The surface covered by this binder is a mostly helical patch on dynein light chain from Albugo, where charged side chains lie among hydrophobic ones. The binder is a nanobody, which reaches the patch with its CDR loops.

Target sequence: MSAFEVASYFWKGFFFDEMHGESKYEFRQVKDEVEIVVQKAISKVIDGQEYDHIKANDCIQNVLKVCIDELKQVSTNFKFIVTCHFQQRKGAALESHSSVYWDEDTDGSCVITWESSSLTAILYVYGLAL

Starting nanobody: QVQLVESGGGLVQAGGSLRLSCAASRRLSSAFTMAWFRQAPGKEREFVAKIEWSDGDTTYGDSVKGRFTISRDKGKNTVYLQMDSLKPEDTAVYYCAAELRYYPSNPPESFSYWGQGTQVTVSS

The predicted pose of the binder on its target:
Amino acid sequence: MSAFEVASYFWKGFFFDEMHGESKYEFRQVKDEVEIVVQKAISKVIDGQEYDHIKANDCIQNVLKVCIDELKQVSTNFKFIVTCHFQQRKGAALESHSSVYWDEDTDGSCVITWESSSLTAILYVYGLAL
Amino acid sequence: QVQLVESGGGLVQAGGSLRLSCAASRRLSSAFTMAWFRQAPGKEREFVAKIEWSDGDTTYGDSVKGRFTISRDKGKNTVYLQMDSLKPEDTAVYYCAAELRYYPSNPPESFSYWGQGTQVTVSS
């Protein structure tokens, strides 16, 4: 390995360590913070509201906007995808699953559920490291 | 992972004032609660004040209520403790602490991140 190649490799490793504290960003390191931030965002937007199919779309859009704004405060080193599902609590079952093809070491996801007497909100958050 | 660095400690006469600062190593999200604790020699660590990062809601320990004010500057990722009407009993090492907000209680063991502390000495 030439001196130039060694210097280039060292600089890349040093730069990543100094800039980020680790050689790569991992979603598992921010997952707990993401869950709390999203839970607070949902509660803030939905607090006191009953299920209303007329308002549901606007409410979902508002939840998503607040969640994305909050996730930017958690980290700028991920691309975030947030989905939001409102379900009226009338006893119907829901099964929801995701499949991904991504970087298993750095990318990740979590599920946040919020409930009231008439409404269940289910959010999937996906973080893909940049 | 969050690193916390306190500053502003020192020697002050009784009745005087000091302002402590605690800088966080990264931007803090709405998940964080920031707090000040203090420890005098031979005593257990004592809760002083806390602030919820997002809404600025504050709580104070009984011994400092009315004399100390906790505040934050989101843009600088910094929490402050303004200490007025200082008494010799306030002499301690003051620690900045942070936790991902989970409970309303304030035991030291619920806080995951700690600064190294800054000494405050109040002389007669």

Residues are numbered sequentially along each chain, with no antibody numbering scheme. Every structure here is computed, and the effect of each change is inferred from a model's judgement of the interface, not measured.

At the start, the nanobody's CDR1 meets target Glu33, Ile36, Lys40, Glu70, Gln73 and Val74, while CDR3 lies beside Glu33, Ile36 and Lys40. Every change below is made in the nanobody, on the best design so far.

Q: What does Ser30Gly + Phe32Ser + Leu100Met do to the starting design?

A: Predicted binding is much weaker, and the model finds no reliable placement for the nanobody. In CDR1, Ser30 had hydrogen-bonded to target Glu70 and Phe32 had rested against Glu33. In CDR3, Leu100 had touched Glu33 and Ile36. Shrinking both CDR1 side chains may remove too much support, though the three effects cannot be separated.

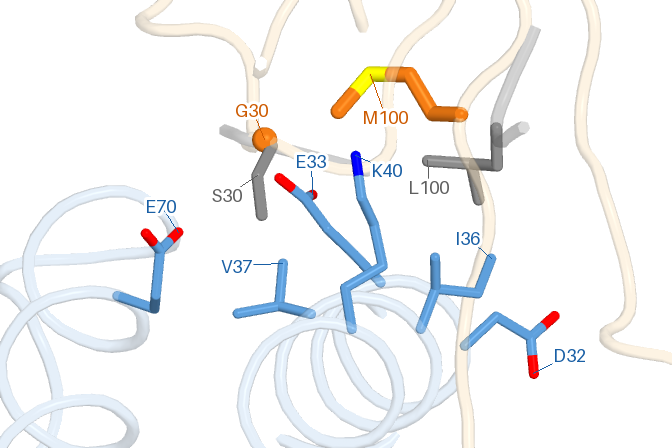
Ser30Gly and Leu100Met overlaid on the earlier pose near target Glu33, Ile36, Lys40 and Glu70, with old side chains gray, new ones orange and target residues blue. These views use one predicted model apiece and draw its polar contacts as dashes; the description keeps to bonds found in a majority of the models.

Q: How does Arg26Tyr + Phe32Asp + Leu100Ile fare?

A: It comes out far behind in the prediction, with no trustworthy pose. Tyrosine cannot keep the salt bridge from CDR1's Arg26 to target Glu33, and aspartate would put a negative charge where Phe32 leaned on that same glutamate. Either could outweigh the modest reshaping at position 100.

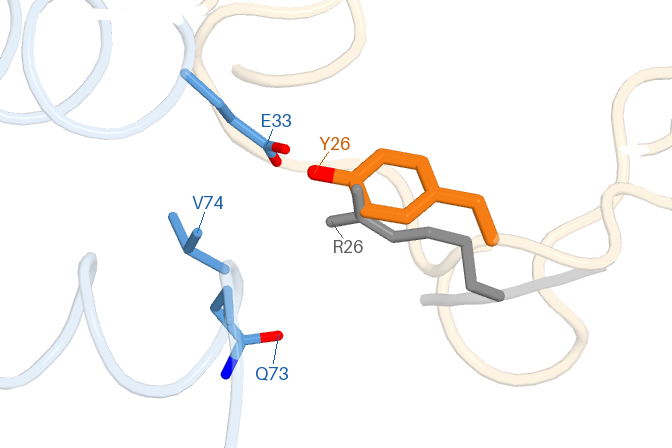
Arg26Tyr overlaid on the earlier pose, beside target Glu33, Gln73 and Val74.

Q: What about Ser30Met + Phe32Trp + Pro107Ser?

A: Predicted binding is much stronger, and this becomes the best design so far. Met30 gives up serine's side-chain hydrogen bond but lies against target Val37, Ala41, Val66, Lys40 and Glu70, with backbone hydrogen bonds to the last two. Its flexible, nonpolar chain seems suited to this hydrophobic spot. Trp32 keeps the contact with Glu33 and adds a hydrogen bond, which phenylalanine's ring cannot donate.

Position 107 in CDR3 has no lasting contact before or after. Elsewhere, the nanobody's Tyr102 settles against Lys40, while its Arg26, Arg27 and Ala31 lose some contacts. The gain belongs to the three changes together.

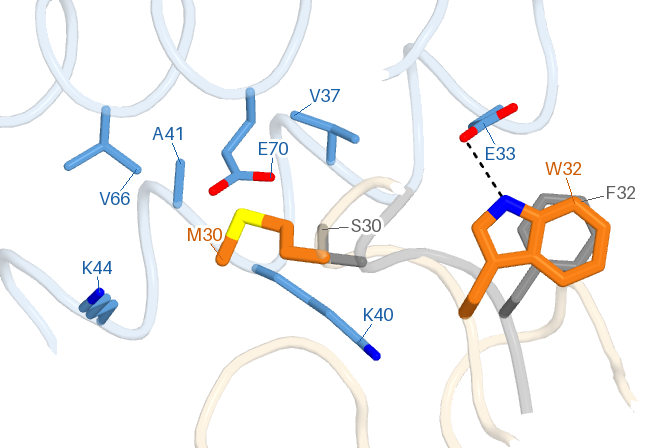
Ser30Met and Phe32Trp among target Glu33, Val37, Lys40, Ala41, Val66 and Glu70.

Q: With those changes in place, what follows from Ala31Tyr + Tyr102Ile?

A: The pair is predicted to be strongly deleterious, and the pose becomes uncertain. Ala31 in CDR1 sat against target Ile36, where a large ring may not fit. In CDR3, isoleucine takes away the aromatic face that lay along Lys40.

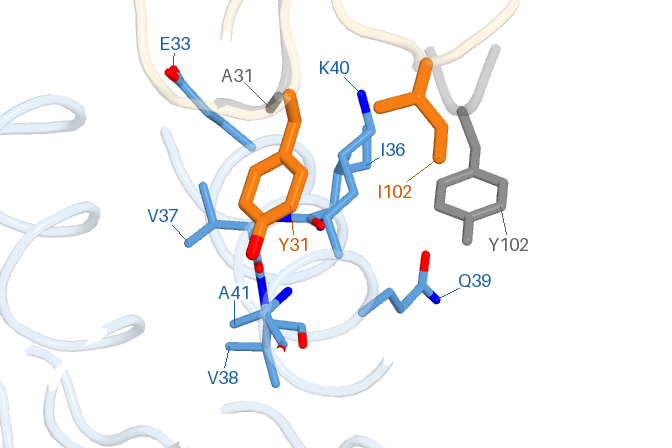
Ala31Tyr and Tyr102Ile overlaid on the earlier pose, near target Ile36, Gln39 and Lys40.

Q: Where does Ser54Phe + Arg101Asp land?

A: It comes out ahead in the prediction and is carried forward. Ser54 in CDR2 had no steady partner, whereas Phe54 reaches target Lys44 and Glu70, whose hydrocarbon stems can support a ring. Arg101 in CDR3 only grazed Ile36, while Asp101 makes a backbone hydrogen bond to Lys40. Trading positive charge for negative near that lysine plausibly helps. The nanobody's Tyr102 also gains a hydrogen bond to Ser43.

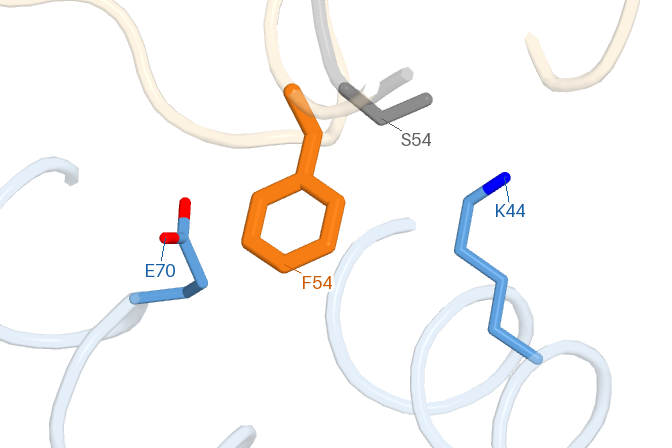
Ser54Phe beside target Lys44 and Glu70.

Q: What is the effect of Arg26Glu + Asp101Glu + Tyr102Gln?

A: Predicted binding is far weaker, and no dependable pose emerges. Glu26 would face target Glu33 with a like charge in place of a salt bridge. Gln102 lacks the ring that lay on Gln39 and Lys40 and held a hydroxyl toward Ser43. Any effect of lengthening Asp101 is hidden among these.

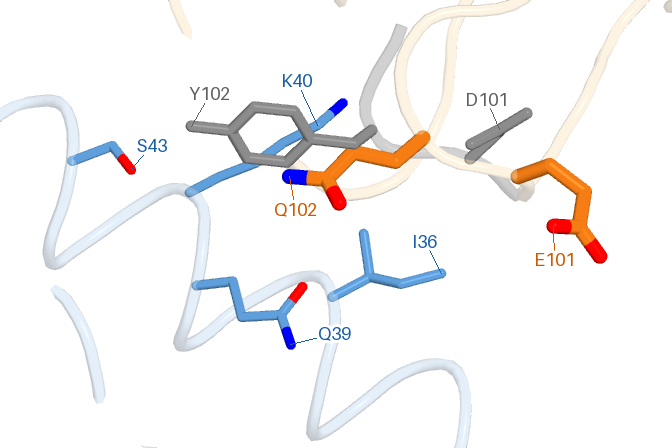
Tyr102Gln and Asp101Glu near target Ile36, Gln39, Lys40 and Ser43.

Q: And Arg26Phe + Arg27Met, both in CDR1?

A: This design falls far behind in the prediction, without a settled pose. Arg27 only brushed target Gln73, but Arg26 paired with Glu33 and hydrogen-bonded to the Gln73 backbone. Phenylalanine can do neither, making position 26 the likelier cause.

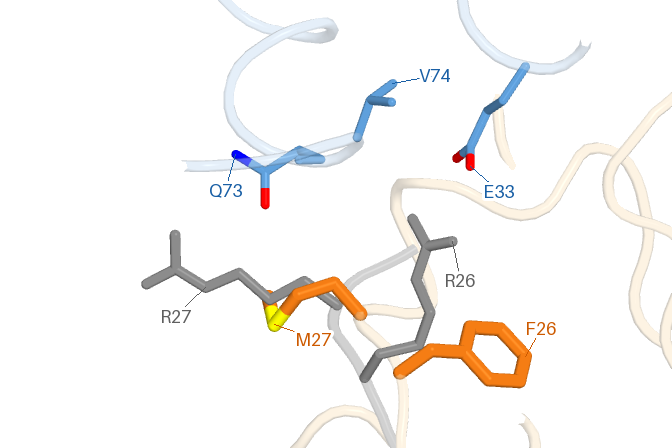
Arg26Phe and Arg27Met overlaid on the earlier pose, by target Glu33, Gln73 and Val74.

Q: How does the prediction respond to Glu99Gly + Leu100Met in CDR3?

A: The pair is predicted to be beneficial, giving a new best design so far. The contacts do not explain why: position 99 has no steady partner either way, and Met100 keeps leucine's contact with target Glu33 while losing Ile36. Leu100Met also appeared in the first design, so its fate evidently depends on the surrounding sequence.

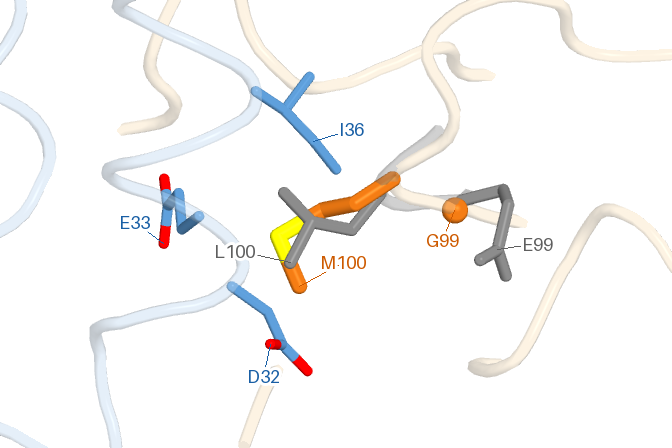
Leu100Met and Glu99Gly near target Asp32, Glu33 and Ile36.

Q: What comes of Leu28Thr + Phe54Leu?

A: Predicted binding drops sharply, and the model cannot place the nanobody with confidence. Leu28 in CDR1 hardly reached target Gln73, though it might help shape its loop. Leucine at 54 is still hydrophobic, but it may cover Lys44 and Glu70 less well than a flat ring.

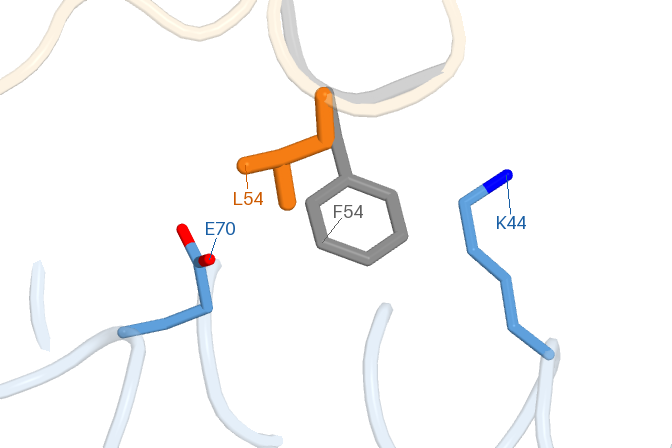
Phe54Leu overlaid on the earlier pose, next to target Lys44 and Glu70.

Q: How does Leu28Phe + Met30Asn compare?

A: It comes out far behind in the prediction. Phe28 skims target Gln73 just as leucine did. Asn30 keeps the backbone hydrogen bonds and adds a side-chain one to Glu70, but loses methionine's packing against Val37, Lys40, Ala41, Lys44 and Val66. This suggests that filling the hydrophobic spot is worth more than an extra polar bond.

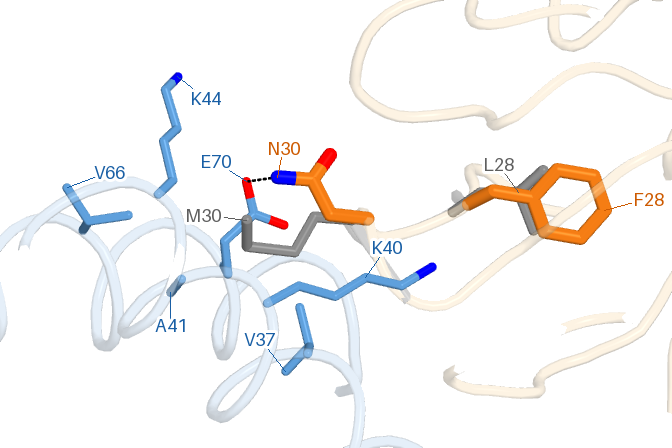
Met30Asn and Leu28Phe, with target Val37, Lys40, Ala41, Lys44, Val66 and Glu70.

Q: What happens with Ala31Ser + Trp32Phe + Met100Leu?

A: The set is predicted to be strongly deleterious. Ser31 stays against target Ile36 and gains hydrogen bonds to Glu33 and, through the backbone, Lys40. Phe32 and Leu100, both returns to the starting residue, still touch Glu33, but tryptophan's hydrogen bond is gone. That loss may matter, although the contacts alone do not account for so large a drop.

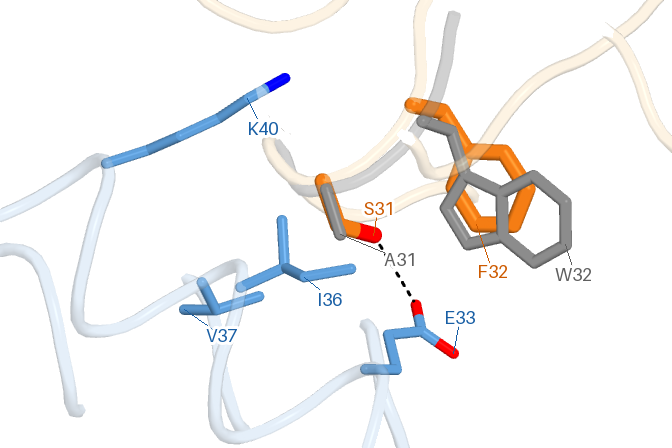
Ala31Ser and Trp32Phe near target Glu33, Ile36, Val37 and Lys40.

Q: What does Ser29Arg + Met30Asn bring?

A: Predicted binding is much weaker, with no convincing pose. Ser29 in CDR1 hydrogen-bonded to target Glu33 and sat against Gln73. Arginine complements the glutamate's charge but may be too large here, and the design again gives up Met30's hydrophobic side chain.

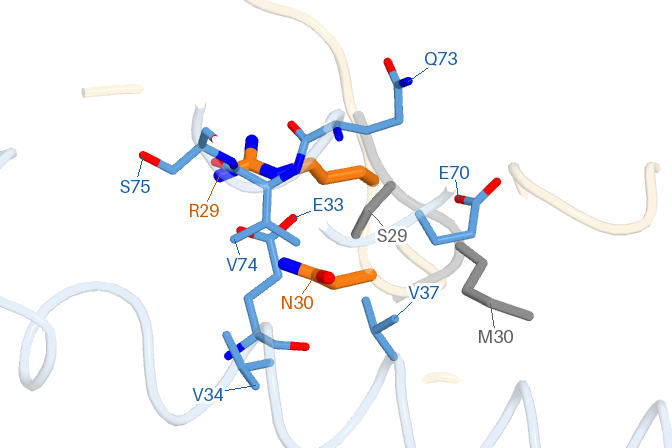
Met30Asn and Ser29Arg overlaid on the earlier pose, among target Glu33, Val37, Glu70, Gln73 and Val74.

Q: And if the changes are Leu28Phe + Ser29Leu?

A: The design trails far behind in the prediction, and its placement is unclear. Leucine is bulkier than Ser29 and has no hydroxyl for target Glu33, which fits a preference for a small polar residue. Phe28 has now featured in two large drops, so it may share the blame.

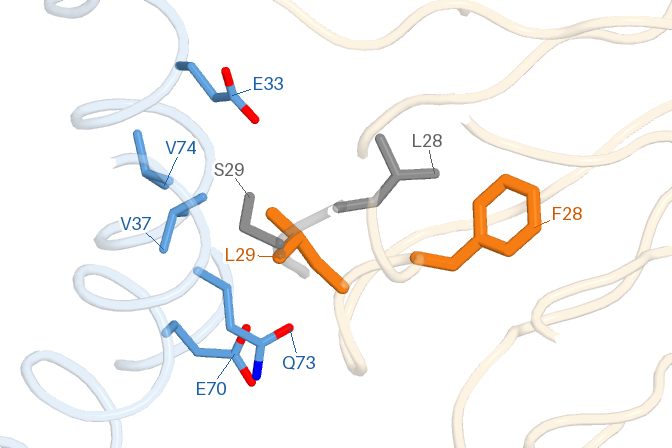
Ser29Leu and Leu28Phe overlaid on the earlier pose, near target Glu33, Gln73 and Val74.

Q: What is the result of Arg27Gly + Asp55Ser?

A: Predicted binding is weaker. In the best design so far, Arg27 hydrogen-bonds to the backbone of target Lys72, and Asp55 in CDR2 forms a salt bridge with Lys44. Both links disappear, and the nanobody's Ser29 and Met30 lose touch with Gln73 and Lys44 respectively. These outer polar contacts may help hold the loops down.

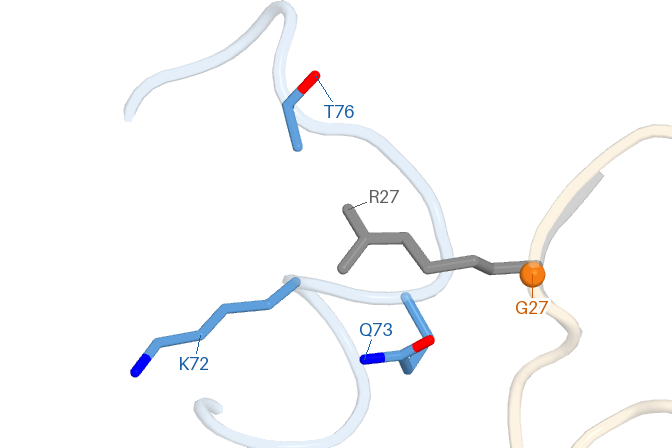
Arg27Gly beside target Lys72, Gln73 and Thr76.

Q: How does Phe54Asp + Tyr102Arg turn out?

A: It comes out behind in the prediction. Asp54 gains a salt bridge with target Lys44 but sits near the like charge of Glu70, and the nanobody's Asp55 and Met30 lose their own contacts with Lys44. Arg102 still touches Gln39 but leaves Lys40 and Ser43. Rings seem to suit these sites better than the charges tried.

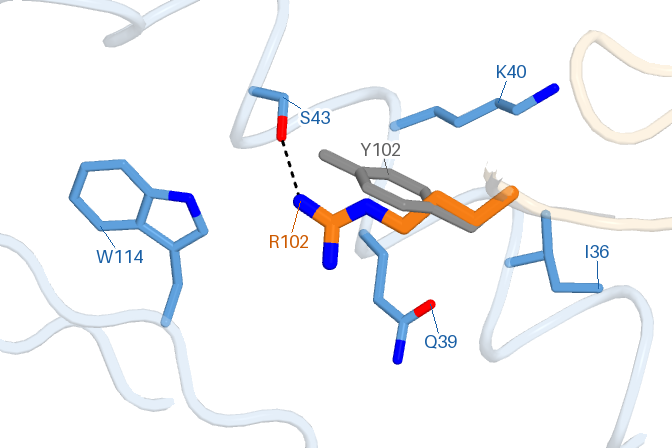
Tyr102Arg near target Ile36, Gln39, Lys40 and Ser43.

The best design overall carries Ser30Met + Phe32Trp + Ser54Phe + Glu99Gly + Leu100Met + Arg101Asp + Pro107Ser. Its interface is modelled with confidence, and its predicted binding is much stronger than that of the start.

Final nanobody: QVQLVESGGGLVQAGGSLRLSCAASRRLSMAWTMAWFRQAPGKEREFVAKIEWFDGDTTYGDSVKGRFTISRDKGKNTVYLQMDSLKPEDTAVYYCAAGMDYYPSNSPESFSYWGQGTQVTVSS

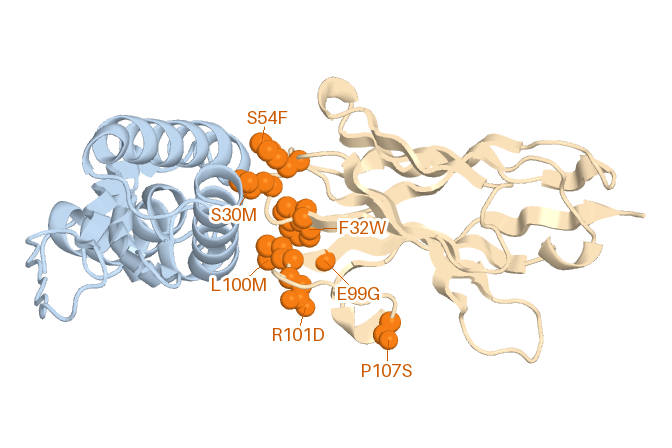
The whole final complex, with the target pale blue, the nanobody pale orange and side chains that differ from the start as orange spheres.

Because changes always came in groups, what this target wants is inferred from patterns. The predictions favor a long hydrophobic side chain at nanobody position 30, covering target Val37, Ala41 and Val66. Around target Glu33 they favor positive charge and hydrogen-bond donors, supplied by Arg26, a small Ser29 and Trp32, with Met100 alongside. Nearby, they favor keeping Ala31 against Ile36 and Arg27 within reach of the Lys72 backbone.

Target Lys40 and Lys44 appear to suit both rings and acids. The nanobody's Tyr102 and Phe54 lie along them, Glu52 and Asp55 form the respective salt bridges, and Asp101 bonds to Lys40 through the backbone.

The predictions argue against replacing Arg26, adding bulk at positions 29 or 31, trading Met30 or the aromatic rings for smaller or more polar side chains, and placing negative charge next to target Glu33 or Glu70.